# Mutating a nanobody against the phosphatase NudJ

The target is the phosphatase NudJ from Escherichia coli.

Target sequence: MFKPHVTVACVVHAEGKFLVVEETINGKALWNQPAGHLEADETLVEAAARELWEETGISAQPQHFIRMHQWIAPDKTPFLRFLFAIELEQICPTQPHDSDIDCCRWVSAEEILQASNLRSPLVAESIRCYQSGQRYPLEMIGDFNWPFTKGVI

Starting nanobody, numbered sequentially along the chain: EVKLVESGGGLVQPGGSLRLSCAASGRTSSIFVTGWYRQTPGKQRDLVAGIFSAGRTIYGDSVKGRFTISRDNTKNTVYLQMNSLKPEDTAVYYCAATKLGTGRTGNPEYWGQGTQVTVSS

Structure prediction before any mutation:
């Protein structure tokens, strides 16, 4: 059975800066948006808020959907990546709770677009999508509760 | 507007177990994550475990596999089951709650008074 990985990511913006998380992978400090896998028993929007909190300590939820990227990693792993926008009123301190995250940084779009240490090309692509003005209501991603209880089928 | 009351701390031998309880009252419907934090003298409070309103859980690396956070929504109570306790688990344990907000840091808005857990022979 074909089962792509489902991930969420957030473009977090405040005062003209964007939030990145820094993680050391194979001895290299790489930048990414706050991001992670959808887990059981949560919606995509809930996963985005959870990953943001785990990786940065920021308590906020997505305000808009930007884009879903369907992609295949170099190792052939298939992904569906749901990208959200989070606008904050001001730059705030961070406190990662995930030990894999070294730190967080507030950086300009230009710094991201010129960086040589991005986790993947999707980090820059996410900034470009944000700058293009792509914003969709969260209602586009609807919840549906299956009306059966265990053992009714 | 949220009050948190911890219980269940105490003295236990290495390898033992304790169950901490955090009873919440007040306007609890806006809580995004409830967590247990611990603090040793001279150090910052570290996240031990958290439970999100949707039910997902998070654990600190040093307690993963030994501690379990759970919630009873009928009692508005969050539990921390601590098994296979080690001397390095000795700390004051705090229950804390964070509301979903617009860019708040990881510092919870609401804290309990703390309960001492001591693991020694």

None of these binders has been made or tested, so every structure and binding effect is a prediction.

## Round 1: Phe32 to Leu, Val33 to Tyr, Gly101 to Pro

The variant with Phe32 to Leu, Val33 to Tyr and Gly101 to Pro is predicted to engage the target far less strongly than the starting design, which remains the reference, or best design so far.

In the reference, Phe32 and Val33 of CDR1 lie against target Trp53, while the backbone of Gly101 in CDR3 hydrogen-bonds to target Ser59. The variant has no reliable pose. Reshaping the surface that meets Trp53 could be responsible, as could proline's lack of a backbone NH.

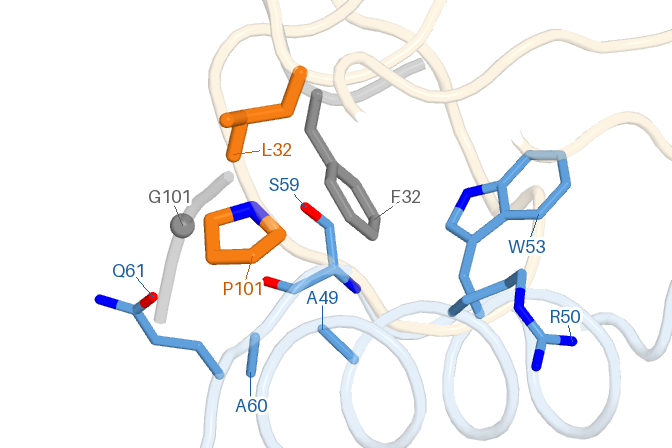
Gly101 to Pro and Phe32 to Leu are overlaid on the reference pose, with old side chains gray, new ones orange and target residues, including Trp53 and Ser59, blue. Here and below, any dashes link polar atoms that lie close in one sampled model; some don't hold up in repeat predictions, and the text doesn't count them.

## Round 2: Arg56 to Ser, Gly101 to Ser, Arg104 to Asn

The predicted affinity conferred by Arg56 to Ser, Gly101 to Ser and Arg104 to Asn exceeds that of the reference, and all three are carried forward.

Arg56 in CDR2 forms a salt bridge with target Glu39 but lies near target Arg50. Serine hydrogen-bonds to Glu39 instead, plausibly relieving repulsion between the arginines. Binder Ala54 and Ile58 gain contacts with target Glu42 and His97, respectively. CDR3 loosens, as positions 101 and 104 give up their backbone bonds to target Ser59. No single mutation can be credited.

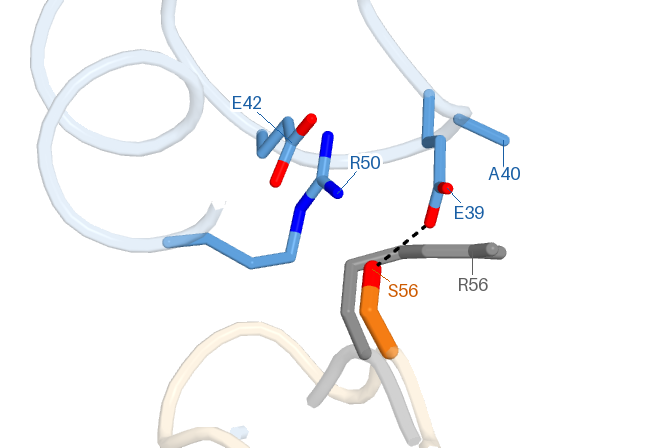
Arg56 to Ser is shown with target Glu39, Glu42 and Arg50.

## Round 3: Ser56 to Arg, Lys99 to Phe, Asn104 to Arg

Where Ser56 to Arg, Lys99 to Phe and Asn104 to Arg are made, predicted affinity drops, and the reference stands.

Arg56 returns to the vicinity of target Arg50, now without its salt bridge, and binder Ala54 leaves target Glu42. In CDR3, Phe99 keeps lysine's backbone bond to target Ser59, and Arg104 meets target Glu89. Repulsion at position 56 is a reasonable suspect.

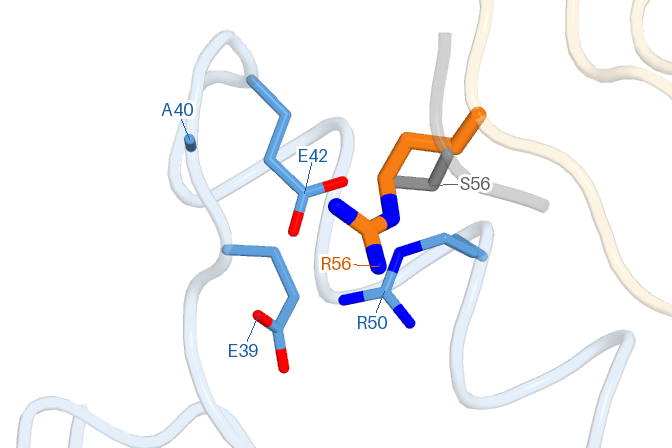
Ser56 to Arg is shown with target Glu39, Glu42 and Arg50.

## Round 4: Phe32 to Asn, Phe52 to Gln, Ser53 to Trp

Compared with the reference, the binder carrying Phe32 to Asn, Phe52 to Gln and Ser53 to Trp shows a large loss of predicted affinity and is set aside.

Both phenylalanines cover Arg50 and Trp53 on a target helix, whereas binder Ser53 has no stable contact. The variant cannot be placed with confidence. Polar amides probably replace the rings poorly, although the added bulk of tryptophan may also interfere.

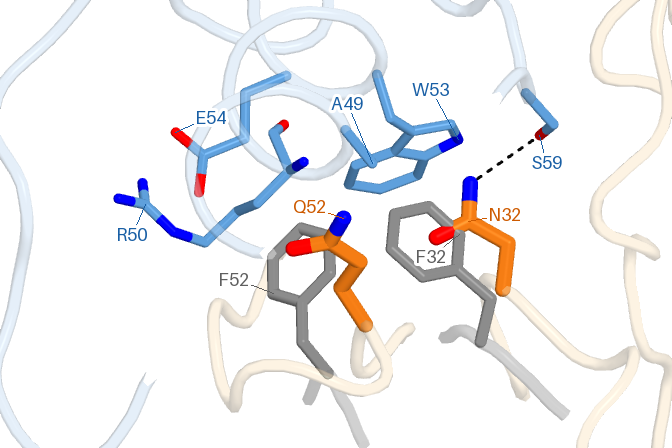
Phe52 to Gln and Phe32 to Asn appear with target Ala49, Arg50, Trp53 and Glu54.

## Round 5: Ser56 to Arg, Ile58 to Leu, Gly106 to Ala

With Ser56 to Arg, Ile58 to Leu and Gly106 to Ala, computed affinity falls sharply, and none is kept.

Arg56 regains its salt bridge to target Glu39, but binder Ala54 again loses target Glu42. Leu58 in CDR2 rests on target Trp53 in place of Glu54 and His97. Gly106 in CDR3 grazes the region around target Gly57, whereas alanine meets target Thr94 and Gln95. Even conservative substitutions may therefore disturb the fit.

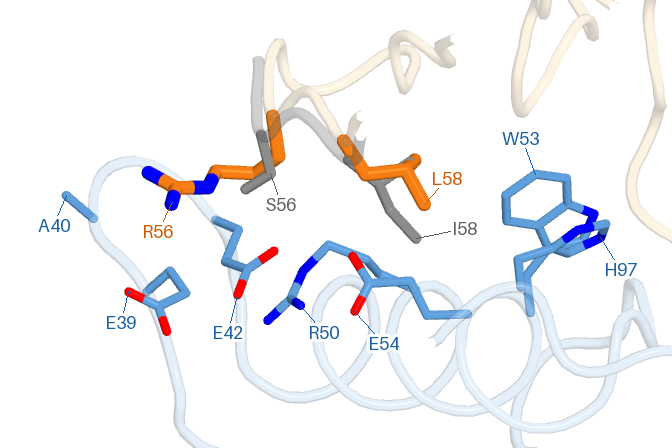
Ser56 to Arg and Ile58 to Leu appear with target Glu39, Arg50, Trp53, Glu54 and His97.

## Round 6: Phe52 to Tyr, Ser56 to Arg, Thr102 to His

The variant with Phe52 to Tyr, Ser56 to Arg and Thr102 to His is predicted to engage the target much less strongly than the reference and is discarded.

Tyr52 adds a hydrogen bond to target Glu54, and position 102 remains peripheral. However, Arg56 again approaches target Arg50, the pose shifts, and contacts with target Glu42 and His97 disappear. Every return to Arg56 has accompanied a loss, which implicates it without isolating it.

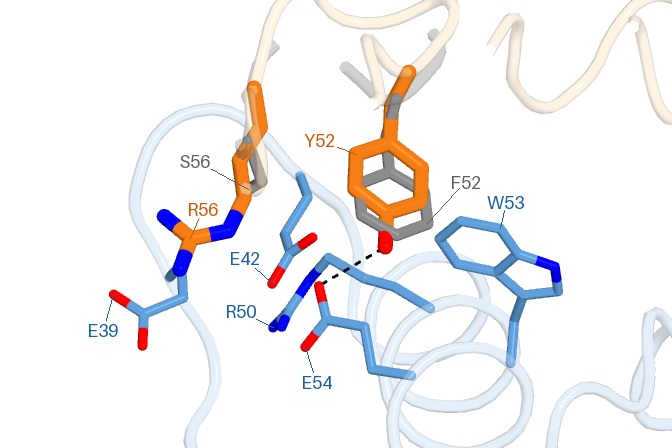
Phe52 to Tyr and Ser56 to Arg are drawn with target Glu39, Arg50, Trp53 and Glu54.

## Round 7: Phe52 to Tyr, Lys99 to Phe, Ser101 to Thr

The modelled affinity conferred by Phe52 to Tyr, Lys99 to Phe and Ser101 to Thr exceeds that of the reference, and this variant takes its place.

Tyr52 preserves the ring's packing while its hydroxyl bonds to target Glu54. Where Ser101 only brushes the target, Thr101 pairs its backbone with those of target Ser59 and Gln61, and its hydroxyl also bonds to the Ser59 backbone. These gains seem to outweigh the bonds lost from position 99 to target Ser59 and from Ser56 to target Glu39.

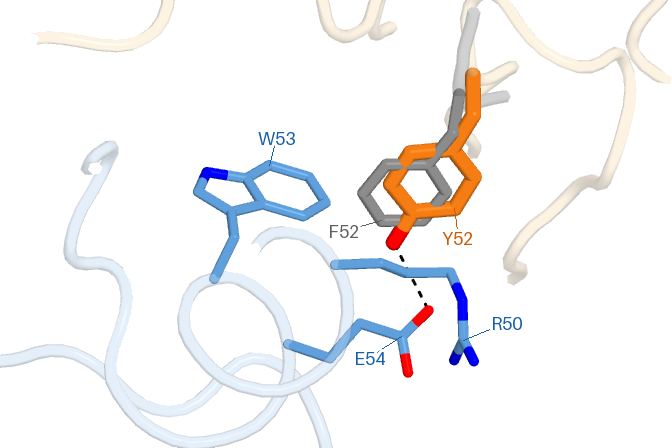
Phe52 to Tyr is drawn with target Arg50, Trp53 and Glu54.

## Round 8: Thr101 to Leu, Gly103 to Ser, Asn104 to Trp

Where Thr101 to Leu, Gly103 to Ser and Asn104 to Trp are made, predicted affinity drops steeply, so the reference is unchanged.

Leu101 loses threonine's hydrogen bonds, and Ser103 loses glycine's backbone bond to target Glu89. Trp104 reaches target Cys92, but this packing apparently cannot replace the bonds that hold CDR3 in position.

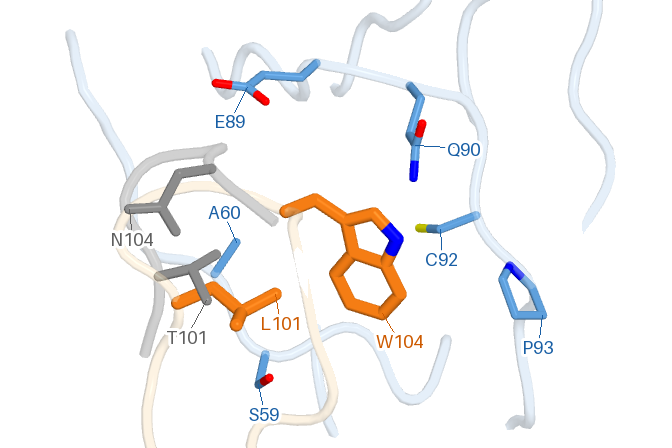
Asn104 to Trp and Thr101 to Leu are shown with target Ser59, Glu89 and Cys92.

## Round 9: Ala54 to Ser, Ile58 to Glu, Thr102 to Val

Compared with the reference, the binder carrying Ala54 to Ser, Ile58 to Glu and Thr102 to Val shows a large computed loss of affinity and is dropped.

In the reference, binder Ala54 skims an acidic patch, Ile58 lies against target Glu54, and Thr102 contacts target Gln61 and Gln63. No dependable pose emerges for the variant, but glutamate at position 58 would plausibly repel Glu54.

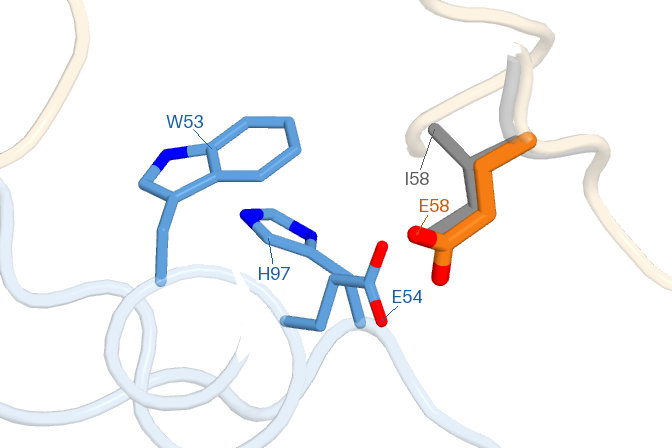
Ile58 to Glu is overlaid on the reference pose beside target Trp53, Glu54 and His97.

## Round 10: Tyr52 to Asp, Ile58 to Pro, Gly103 to Arg

With Tyr52 to Asp, Ile58 to Pro and Gly103 to Arg, expected affinity falls greatly, and the reference stands.

The variant's placement is uncertain, so only the old contacts offer clues. Aspartate would remove a ring and put negative charge near target Glu54, proline could distort CDR2, and arginine might disrupt the backbone bond from position 103 to target Glu89.

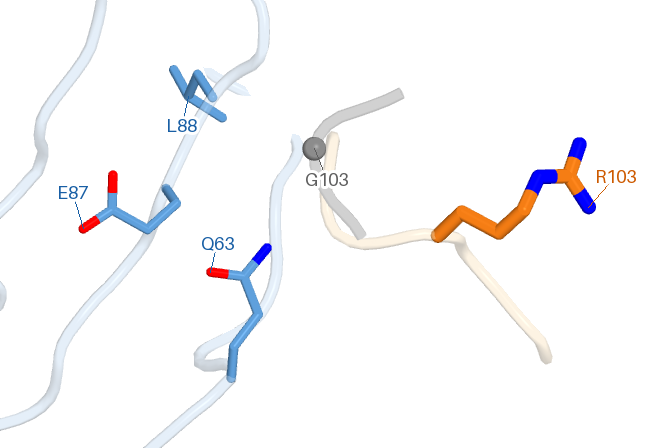
Gly103 to Arg is overlaid on the reference pose beside target Gln63, Glu87 and Leu88.

## Round 11: Ala54 to Lys, Thr102 to Ile

The variant with Ala54 to Lys and Thr102 to Ile is predicted to engage the target more strongly and becomes the reference.

Alanine scarcely reaches target Asp41, Glu42 and Glu46, whereas the long, positive lysine forms a salt bridge with Glu46. Ile102 keeps its contact with target Gln61 and trades a backbone bond to target Gln63 for packing. Framework Gln44 and Asp46 also engage target Gln95, and binder Asn104 bonds to the backbone of target Glu89. Either mutation, or both, may supply the gain.

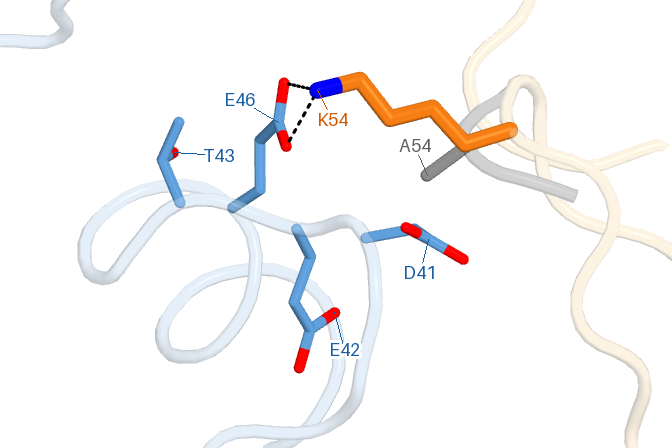
Ala54 to Lys appears with target Asp41, Glu42 and Glu46.

## Round 12: Phe32 to Pro, Tyr52 to Asn

The predicted affinity conferred by Phe32 to Pro and Tyr52 to Asn trails far behind that of the reference, and neither is kept.

The rings covering target Arg50 and Trp53 are removed and, as in round 4, no convincing pose results. This helix appears to need broad aromatic partners.

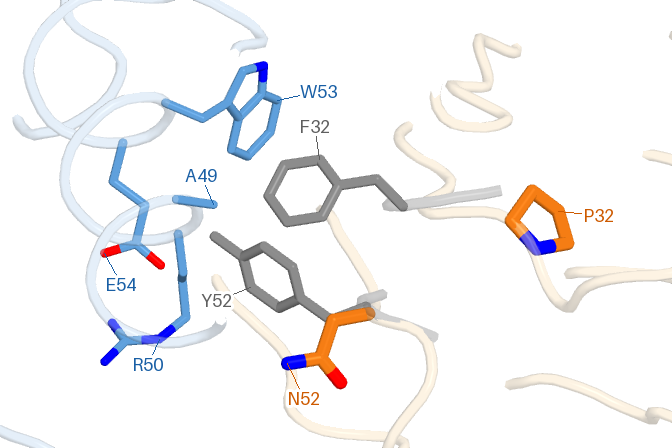
Tyr52 to Asn and Phe32 to Pro are overlaid on the reference pose beside target Ala49, Arg50, Trp53 and Glu54.

## Round 13: Tyr52 to His, Leu100 to Asp

Where Tyr52 to His and Leu100 to Asp are made, modelled affinity declines sharply, leaving the reference in place.

Leu100 in CDR3 nestles against target Ala49, Ser59, Ala60 and Gln61, where burying a carboxylate would probably be costly. Histidine is smaller than tyrosine and may not reach target Glu54. Without a trustworthy pose for the variant, both explanations remain tentative.

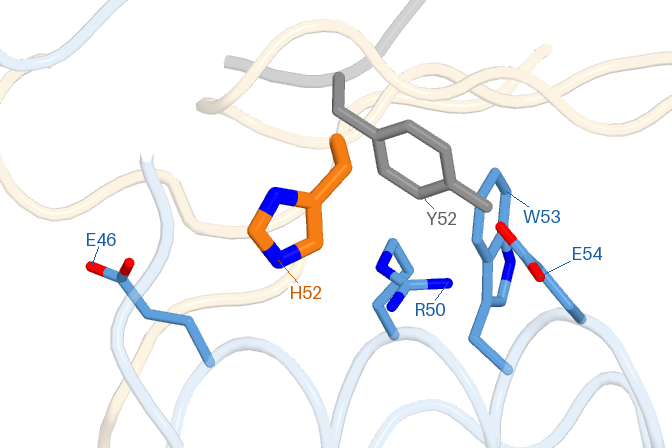
Tyr52 to His is shown with target Arg50, Trp53 and Glu54.

## Round 14: Phe99 to His, Leu100 to Ile, Thr101 to Val

Compared with the reference, the binder carrying Phe99 to His, Leu100 to Ile and Thr101 to Val shows a large predicted loss of affinity and is discarded.

His99 gains a backbone bond to target Ser59, but Ile100 loses leucine's contacts with target Ala49 and Ser59. Val101 lacks threonine's hydroxyl and also loses the backbone pairing with target Gln61. Framework contacts with target Gln95 thin out as well, suggesting that small changes in CDR3 spread across the interface.

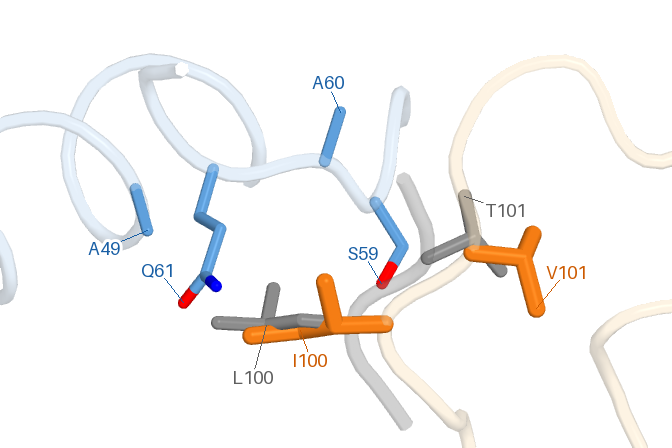
Leu100 to Ile and Thr101 to Val appear with target Ala49, Ser59, Ala60 and Gln61.

## Round 15: Lys54 to Ser, Asn104 to Arg

With Lys54 to Ser and Asn104 to Arg, computed affinity falls steeply, and neither is adopted.

Serine forfeits the salt bridge to target Glu46, and arginine loses asparagine's hydrogen bonds to the backbone of target Glu89 and Gln90. New contacts between binder Asn107 and target Ser59 apparently fail to compensate.

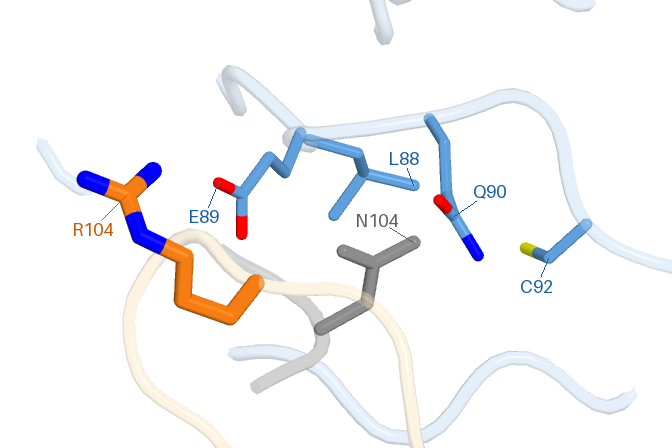
Asn104 to Arg is drawn with target Leu88, Glu89 and Gln90.

## Round 16: Gly103 to Lys, Asn104 to Asp

The variant with Gly103 to Lys and Asn104 to Asp is predicted to engage the target far less strongly than the reference, which is retained.

Lys103 loses the backbone bond to target Glu89. Aspartate resembles asparagine in shape, but its side chain cannot donate hydrogen bonds and brings negative charge close to Glu89. These effects may explain why neighboring Ile102 and Thr105 in the binder also lose packing.

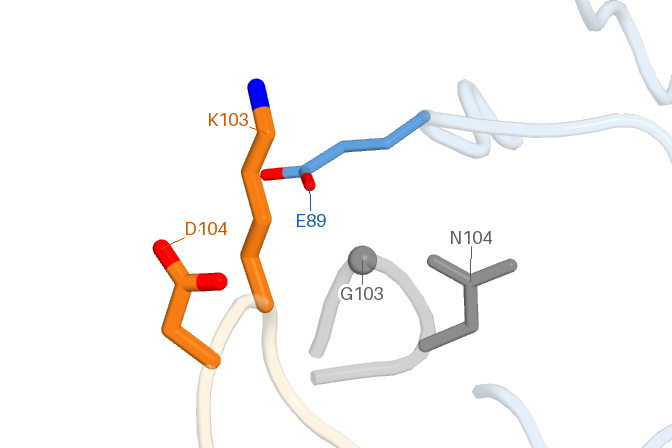
Asn104 to Asp and Gly103 to Lys appear beside target Glu89, with the reference overlaid on the variant's pose.

## Round 17: Thr101 to Leu, Asn104 to Tyr

The expected affinity conferred by Thr101 to Leu and Asn104 to Tyr trails that of the reference, so neither is carried forward.

Leu101 keeps the backbone pairing with target Ser59 and Gln61, unlike in round 8, which may explain the milder loss. It still lacks threonine's hydroxyl, and Tyr104 leans on target Glu89 without reproducing asparagine's hydrogen bonds.

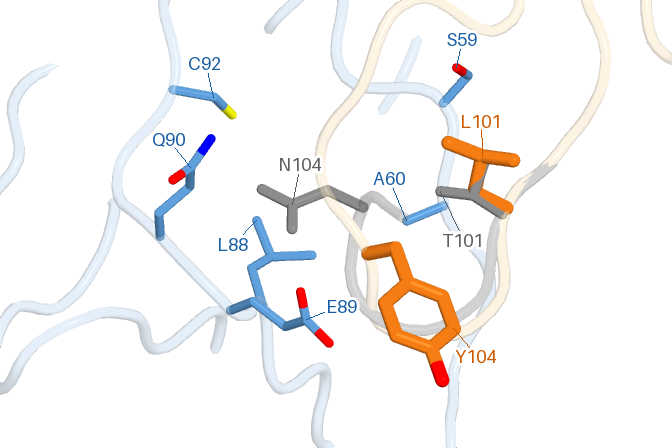
Thr101 to Leu and Asn104 to Tyr are shown with target Ser59, Leu88, Glu89 and Gln90.

## The accumulated mutations

The best design is the one from round 11, which has a confidently modelled interface and is predicted to bind far better than the starting nanobody. It carries Phe52 to Tyr, Ala54 to Lys, Arg56 to Ser, Lys99 to Phe, Gly101 to Thr, Thr102 to Ile and Arg104 to Asn.

Final sequence: EVKLVESGGGLVQPGGSLRLSCAASGRTSSIFVTGWYRQTPGKQRDLVAGIYSKGSTIYGDSVKGRFTISRDNTKNTVYLQMNSLKPEDTAVYYCAATFLTIGNTGNPEYWGQGTQVTVSS

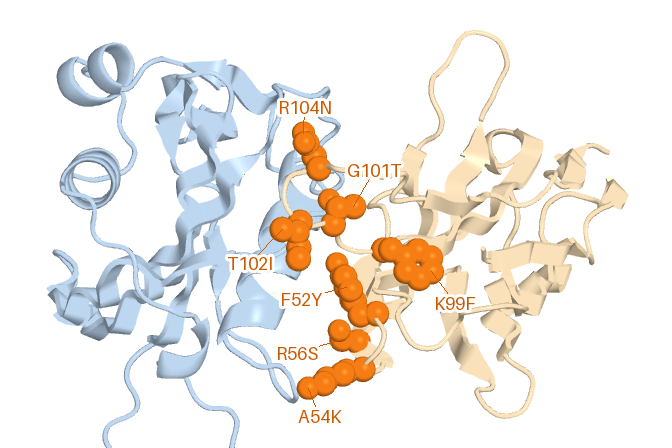
The final complex shows the target in pale blue and the binder in pale orange, with side chains that differ from the start as orange spheres.

## What NudJ wants from a binder

Because mutations were always combined, preferences at individual positions are inferred. Against the target helix bearing Arg50, Trp53 and Glu54, the predictions favor aromatic rings at binder positions 32 and 52, with Tyr52 adding a hydrogen bond. Hydrophobic Val33, Leu47 and Ile58 complete this face of the binder. A positive Lys54 suits target Glu46, while position 56, near target Arg50, fares better as a small, neutral serine.

In CDR3, the predictions favor Leu100 and Ile102 for packing, with Thr101, Gly103 and Asn104 hydrogen-bonding to the target backbone around Ser59 and Glu89. The framework adds support at target Gln95 and Ser99.

They disfavor removing the aromatic rings, restoring Arg56, placing acidic residues at binder positions 58, 100 or 104, and exchanging the compact hydrogen-bonding residues of CDR3 for bulky ones.